User: Which surface of the target does this minibinder cover? The target is a phosphopantetheine attachment site from Flavobacteriaceae.

Target: MKSEELSVKSHKLWSDVLSNEKINREEDFFDQGGTSLSLIELISKTKEHFSVSLKASDFEEGLSLEIYEGLILKSMNKEPQKVV

Starting binder: SSQAKRIIFALLDVLQDAIEKNPKFKREFADPLRELDDARESNDSDKEVIEKIKKIIERLIKQAEEAKKEDEDDKEAYERLLKNLNILLDAIN

Predicted structure:
Amino acid sequence: MKSEELSVKSHKLWSDVLSNEKINREEDFFDQGGTSLSLIELISKTKEHFSVSLKASDFEEGLSLEIYEGLILKSMNKEPQKVV
Amino acid sequence: SSQAKRIIFALLDVLQDAIEKNPKFKREFADPLRELDDARESNDSDKEVIEKIKKIIERLIKQAEEAKKEDEDDKEAYERLLKNLNILLDAIN
């Protein structure tokens, strides 16, 4: 999956979870209306849509969309299969 | 780290609220609920707090699995609880 495609999917997922069409890529999830309940939803939907299990330690520098996207992209590039 | 602890505490809020809203679970899991509160309120380092929580969650999972075996009527409630417990444990690891 290309980073542009990932960004579109990730933005939509965060928008749905936060019920907000305007997502700041660098702002923390909890500073943009995130709650404990929406965090559960984010973790669950990330596993459903990307097959990635988010770890609390993955977000030592914060829980922003930019950091989130980096983690998903890194996880997807583990496969030996080439993505064009 | 303080960010990892913040995320774990958010997940604990959901878990503990779900247990407290089920009168049977509130009674049955009273001791681990108190242990979670004590760990969250301690002056220990973030690493020590997270490790304490991990061990309490692991024990809670075992207790809930055993209780599910003996309780056909509440099987679905135990399954929902275990789903949340495993999400939390996976996030800690």
């Amino acid at each position: 999956m290309k980073s542009e495609e990932l960004s579109v999917k990730s933005h939509k997922l965060w928008s749905d979870v936060l019920s907000n069409e305007k997502i700041n890529r660098e702002e923390d999830f909890f500073d943009q209306g995130g709650t404990s309940l929406s965090l559960i939803e984010l973790i669950s939907k990330t596993k459903e849509h990307f097959s990635v299990s988010l770890k609390a330690s993955d977000f030592e520098e914060g829980l922003s969309l930019e950091i989130y996207e980096g983690l998903i992209l890194k996880s997807m590039n583990k496969e030996p299969q080439k993505v064009v | 780290s303080s960010q990892a602890k913040r995320i774990i505490f958010a997940l604990l809020d959901v878990l503990q609220d779900a247990i407290e809203k089920n009168p049977k679970f509130k009674r049955e899991f009273a001791d681990p609920l108190r242990e979670l509160d004590d760990a969250r309120e301690s002056n220990d380092s973030d690493k020590e707090v997270i490790e304490k929580i991990k061990k309490i969650i692991e024990r809670l999972i075992k207790q809930a699995e055993e209780a599910k075996k003996e309780d056909e009527d509440d099987k679905e409630a135990y399954e929902r609880l275990l789903k949340n417990l495993n999400i939390l444990l996976d996030a800690i690891n």

Model: It covers the target helix running through S36, I40, I43 and K47, the stretch around A56, and a patch at D28 and F30. The binder meets these with helices 1 and 4. Every structure and outcome here comes from a computed prediction, not from an experiment.

User: What happens with A to G at position 10 and V to L at position 14?

Model: The candidate scores far below the start, with no reliable docking. In the start, both helix 1 residues touch the target's S36, and V14 also meets L37 and I40. Glycine may loosen the helix, or leucine may fit poorly.

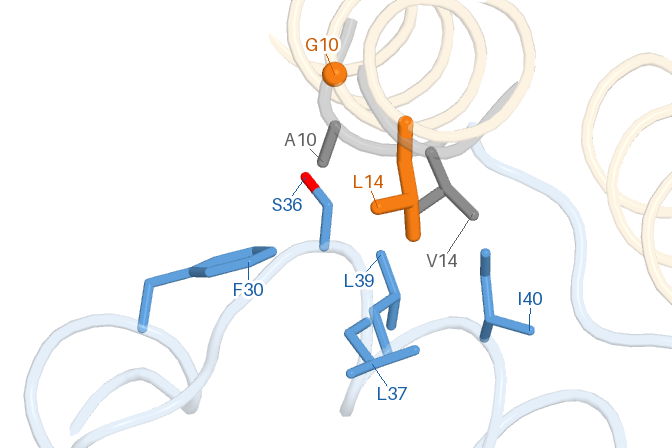
Mutations at 10 and 14 near target S36, L37 and I40, with old side chains gray, new ones orange and target residues blue. The close-ups each come from a single predicted structure, whose polar contacts are dashed; the text follows the consensus of the predictions, so the two can differ.

User: And L to I at position 11 with I to L at position 87?

Model: These are predicted to be tolerated, without gain, so the start stays. Position 11 loses the target's L39 but keeps I40 and I43, while 87, on helix 4, still meets I43. Both swaps preserve hydrophobic bulk.

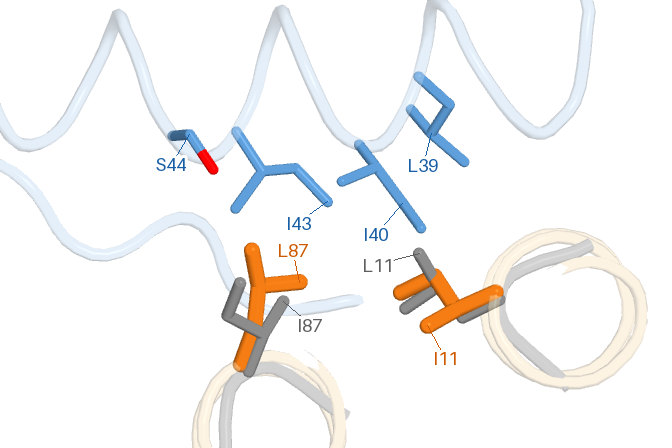
Mutations at 11 and 87 beside target L39, I40 and I43.

User: What about I to T at position 7 and L to R at position 11?

Model: The pair is predicted to be severely damaging, leaving no trustworthy pose. Binder I7 normally covers the target's A56 and F59, and L11 covers L39, I40 and I43. A hydroxyl and a charge probably suit these oily surfaces poorly.

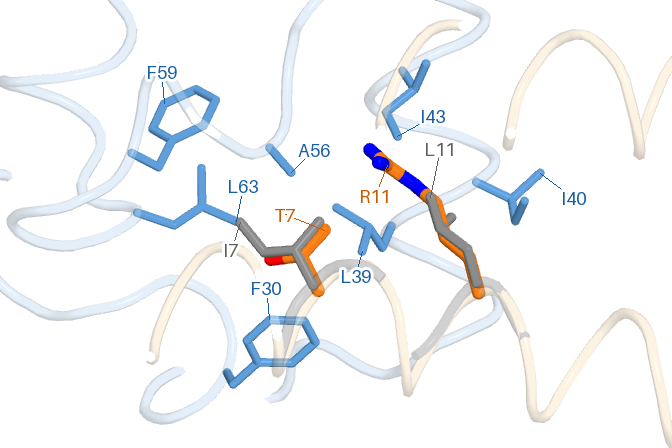
Mutations at 7 and 11, overlaid on the earlier pose, near target I40, I43 and F59.

User: L to Q at position 11, plus V to A at position 14?

Model: This falls far below the start, and its placement is uncertain. Both original side chains rest on the target's I40; making one polar and shortening the other plausibly strips away hydrophobic cover.

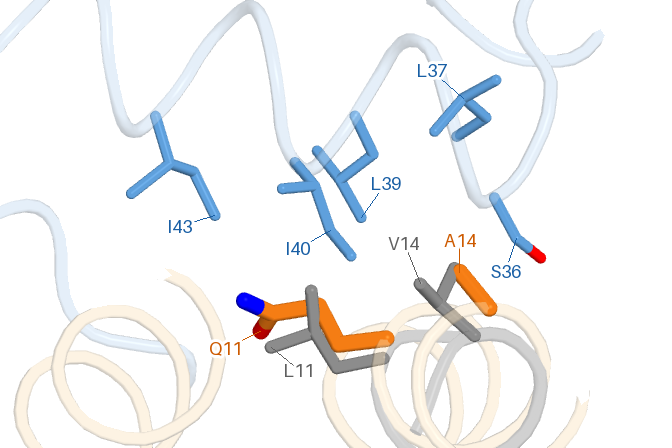
Mutations at 11 and 14 near target L37, I40 and I43.

User: How do L to M at position 11 and D to E at position 90 fare?

Model: They score below the start. Methionine keeps the target's I40 and I43 but loses L39. On helix 4, glutamate retains the salt bridge to target K47 and adds a hydrogen bond to S53. Isoleucine also lost L39 without a drop, so the contacts leave this unexplained.

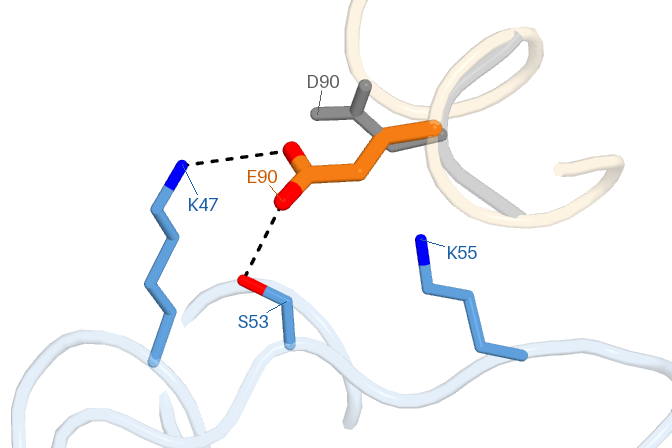
D to E at position 90, with target K47, S53 and K55.

User: Next, D to E at position 13 and A to L at position 91?

Model: The candidate is about level with the start, which stays. Position 13 loses a marginal touch on the target's S36. Leucine keeps the backbone hydrogen bond to target A56 and adds packing on K55 and A56. However, binder R6 loses its salt bridge to target D28, perhaps offsetting that.

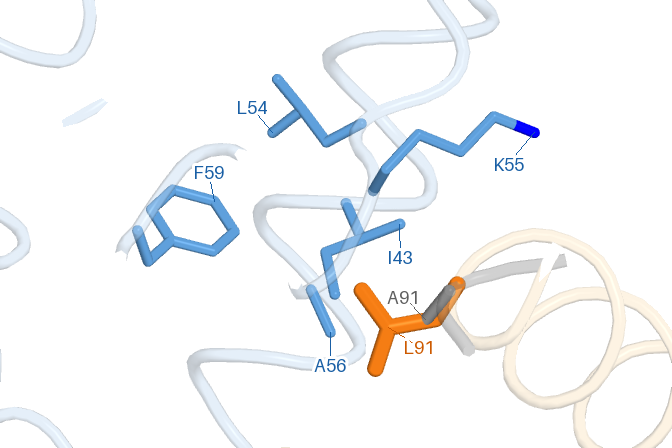
A to L at position 91, with target K55 and A56.

User: R to M at position 6 with L to A at position 11?

Model: A large drop below the start follows, with no dependable pose. Methionine cannot reproduce R6's salt bridge to the target's D28, and alanine is probably too short to fill in against L39, I40 and I43. Either could be responsible.

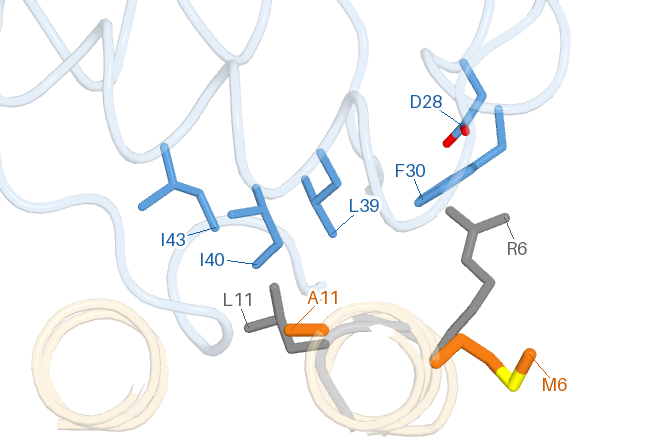
Mutations at 6 and 11 near target D28, F30 and I40.

User: What of N to V at position 84 and A to M at position 91?

Model: These are predicted to be advantageous, making this the best design so far. Valine just grazes the target's I40, where asparagine had no stable contact. Methionine keeps the backbone bond to target A56 and packs against I43, L54, K55 and A56. Its long, flexible side chain seems to fill that recess, though valine may contribute too.

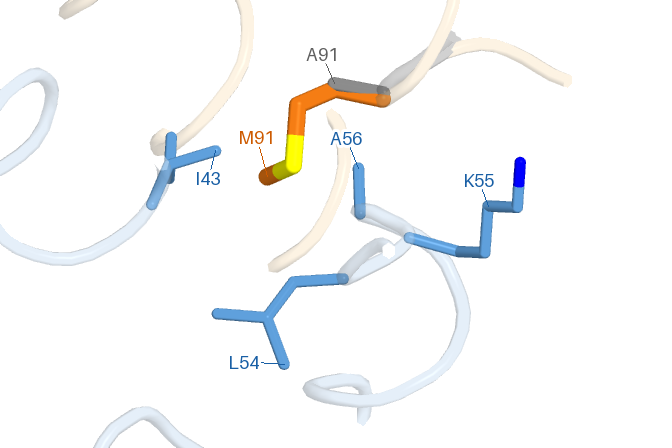
A to M at position 91, among target I43, L54, K55 and A56.

User: From there, V to L at position 14 and N to I at position 93?

Model: This scores far below the best design so far. Leucine retains the target's S36 and I40 but loses L37, while the terminal isoleucine gains a backbone hydrogen bond to K55. Both candidates with L14 fare badly, suggesting that the compact valine fits better.

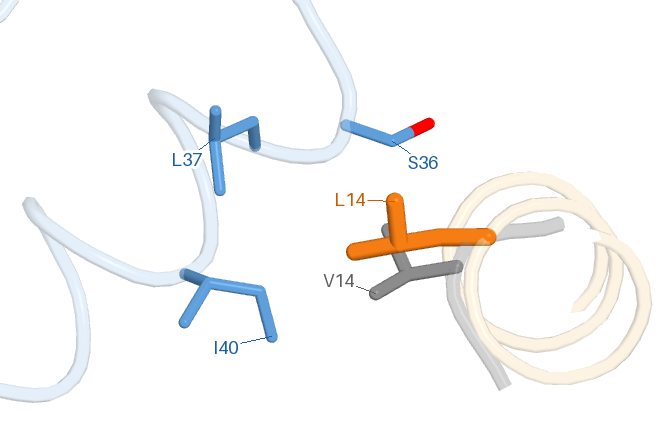
V to L at position 14, facing target S36, L37 and I40.

User: K to R at position 83 and N to D at position 93?

Model: Both are predicted to be tolerated, but neither is carried forward. Position 83, on helix 4, loses a faint contact with the target's S44, and 93 still only brushes K55. Little seems to rest on either in this design.

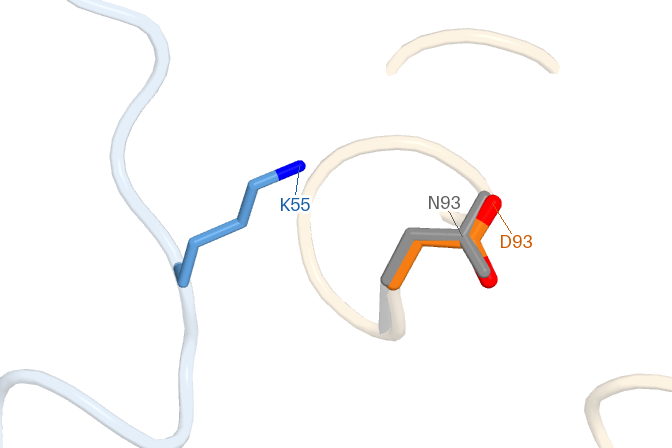
N to D at position 93, near target K55.

User: And A to S at position 10 with D to N at position 90?

Model: The outcome is essentially unchanged, and the best design so far stands. Serine trades packing on the target's F30 for another hydrogen bond to S36. Neutral asparagine loses the K47 salt bridge but keeps its backbone bond to K55, so that bridge appears dispensable here.

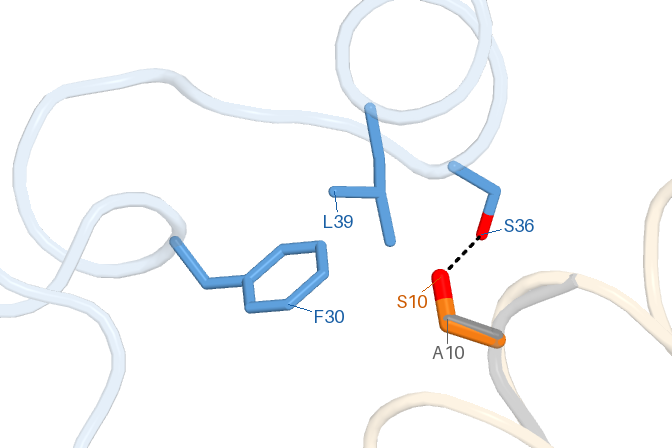
A to S at position 10, beside target F30 and S36.

User: A to I at position 4, together with M to Y at position 91?

Model: Heavy damage is predicted, and the binder has no convincing placement. Both original residues, one from each interface helix, lie against the target's A56. Branched isoleucine or a rigid tyrosine ring may crowd that spot.

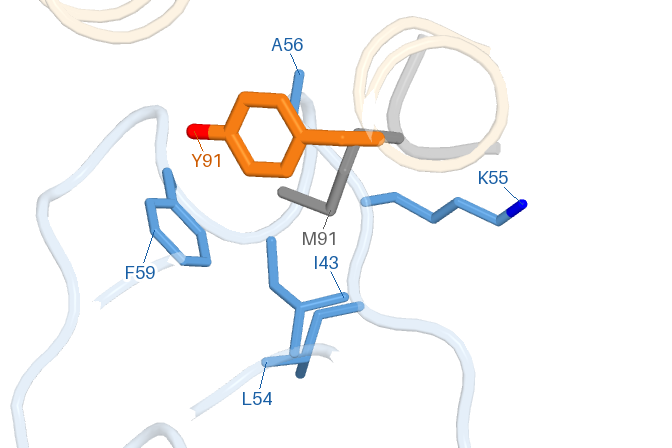
M to Y at position 91, with target I43, L54 and A56.

User: How about R to M at position 6 and I to S at position 8?

Model: It lands far below the best design so far. Methionine gives up arginine's contacts with the target's D28 and F30, and small, polar serine hardly reaches A56, where isoleucine packed. Helix 1 likely loses support from both, though their shares are unknown.

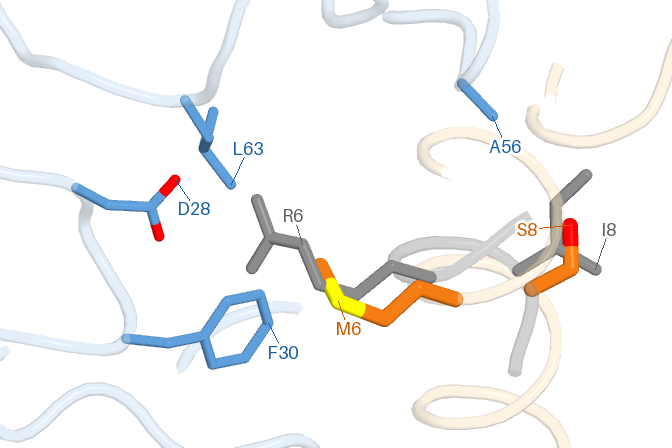
Mutations at 6 and 8, with target D28, F30 and A56.

User: A to P at position 4 and A to G at position 10?

Model: This candidate scores above the best design so far and replaces it. Proline, often accommodated in a helix's first turn, extends packing from the target's A56 to S57 and E60. Glycine loses F30 but keeps the backbone bond to S36, and binder K83 gains a hydrogen bond to target S44. Credit cannot be divided, but glycine's presence here points further toward L14 in the first candidate's drop.

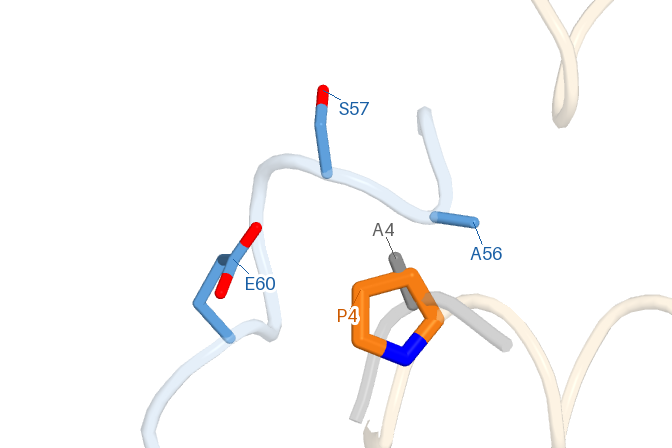
A to P at position 4, against target A56, S57 and E60.

User: Then G to A at position 10 with I to T at position 87?

Model: The pair is predicted to be damaging relative to the new best design so far. Alanine adds packing on the target's F30 and S36, and threonine still touches I43, but binder K83's bond to S44 disappears. Threonine may be too polar a partner for I43.

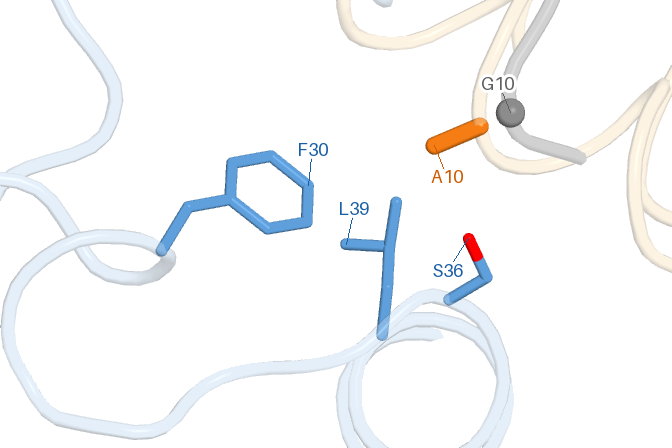
G to A at position 10, with target F30 and S36.

User: P to M at position 4, also with I to T at position 87?

Model: This scores below the best design so far. Methionine keeps the target's A56 and S57 but loses E60. Threonine touches I40 and I43, yet the bond to S44 vanishes again. That shared loss casts suspicion on T87 without isolating it.

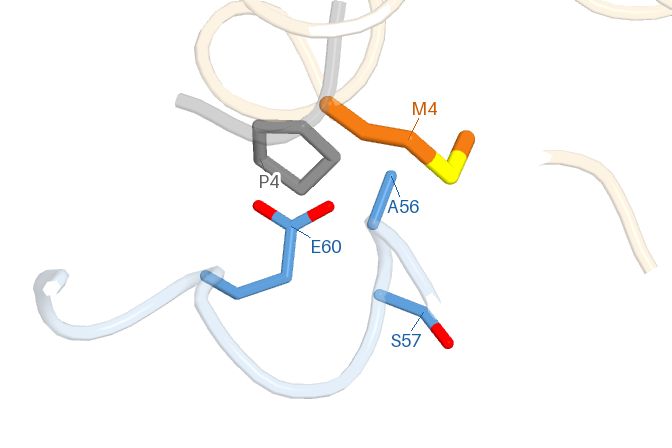
P to M at position 4, near target A56, S57 and E60.

User: What about L to F at position 11 and K to R at position 83?

Model: These are predicted to be damaging. Phenylalanine adds the target's I43 to L39 and I40, but arginine drops the S44 bond, and binder G10 loses its bond to S36. The ring may displace helix 1, and arginine may cost more now that lysine has a bond to lose.

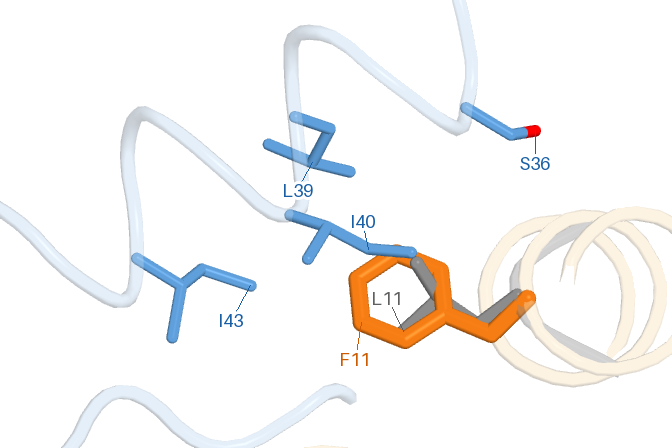
L to F at position 11, against target L39, I40 and I43.

User: Which design is best overall?

Model: The one carrying A to P at position 4, A to G at position 10, N to V at position 84 and A to M at position 91. It scores far above the start, with a confidently predicted interface.

Final binder: SSQPKRIIFGLLDVLQDAIEKNPKFKREFADPLRELDDARESNDSDKEVIEKIKKIIERLIKQAEEAKKEDEDDKEAYERLLKVLNILLDMIN

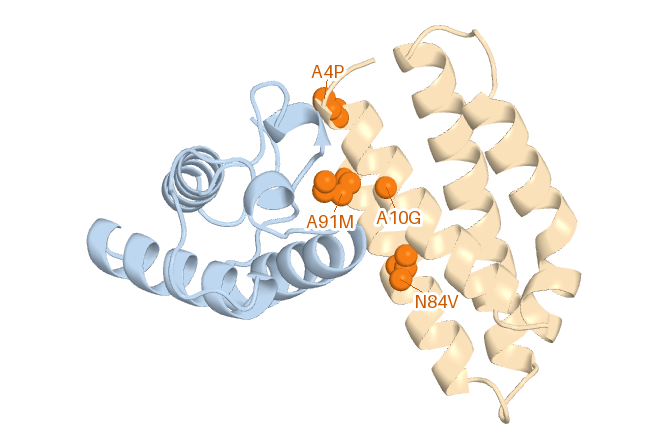
The final complex, with the target pale blue, the binder pale orange and changed side chains as orange spheres.

User: So what does this target want from a binder?

Model: The predictions favor an aliphatic core: binder L11 and V14 over the target's L37, L39 and I40, isoleucine or leucine at 87 against I43, and flexible M91 reaching I43 and L54 while its backbone bonds to A56. Binder P4 and I8 also cover target A56, and a small residue at 10 lies against S36. At the rim, binder K83 bonds to target S44 and D90 pairs with K47, though that charge looks optional.

They disfavor polar, tiny or aromatic residues at 11, leucine at 14, threonine at 87, tyrosine at 91, methionine at 6, and polar replacements at 7 or 8. Because every mutation comes paired with another, each of these preferences remains an inference.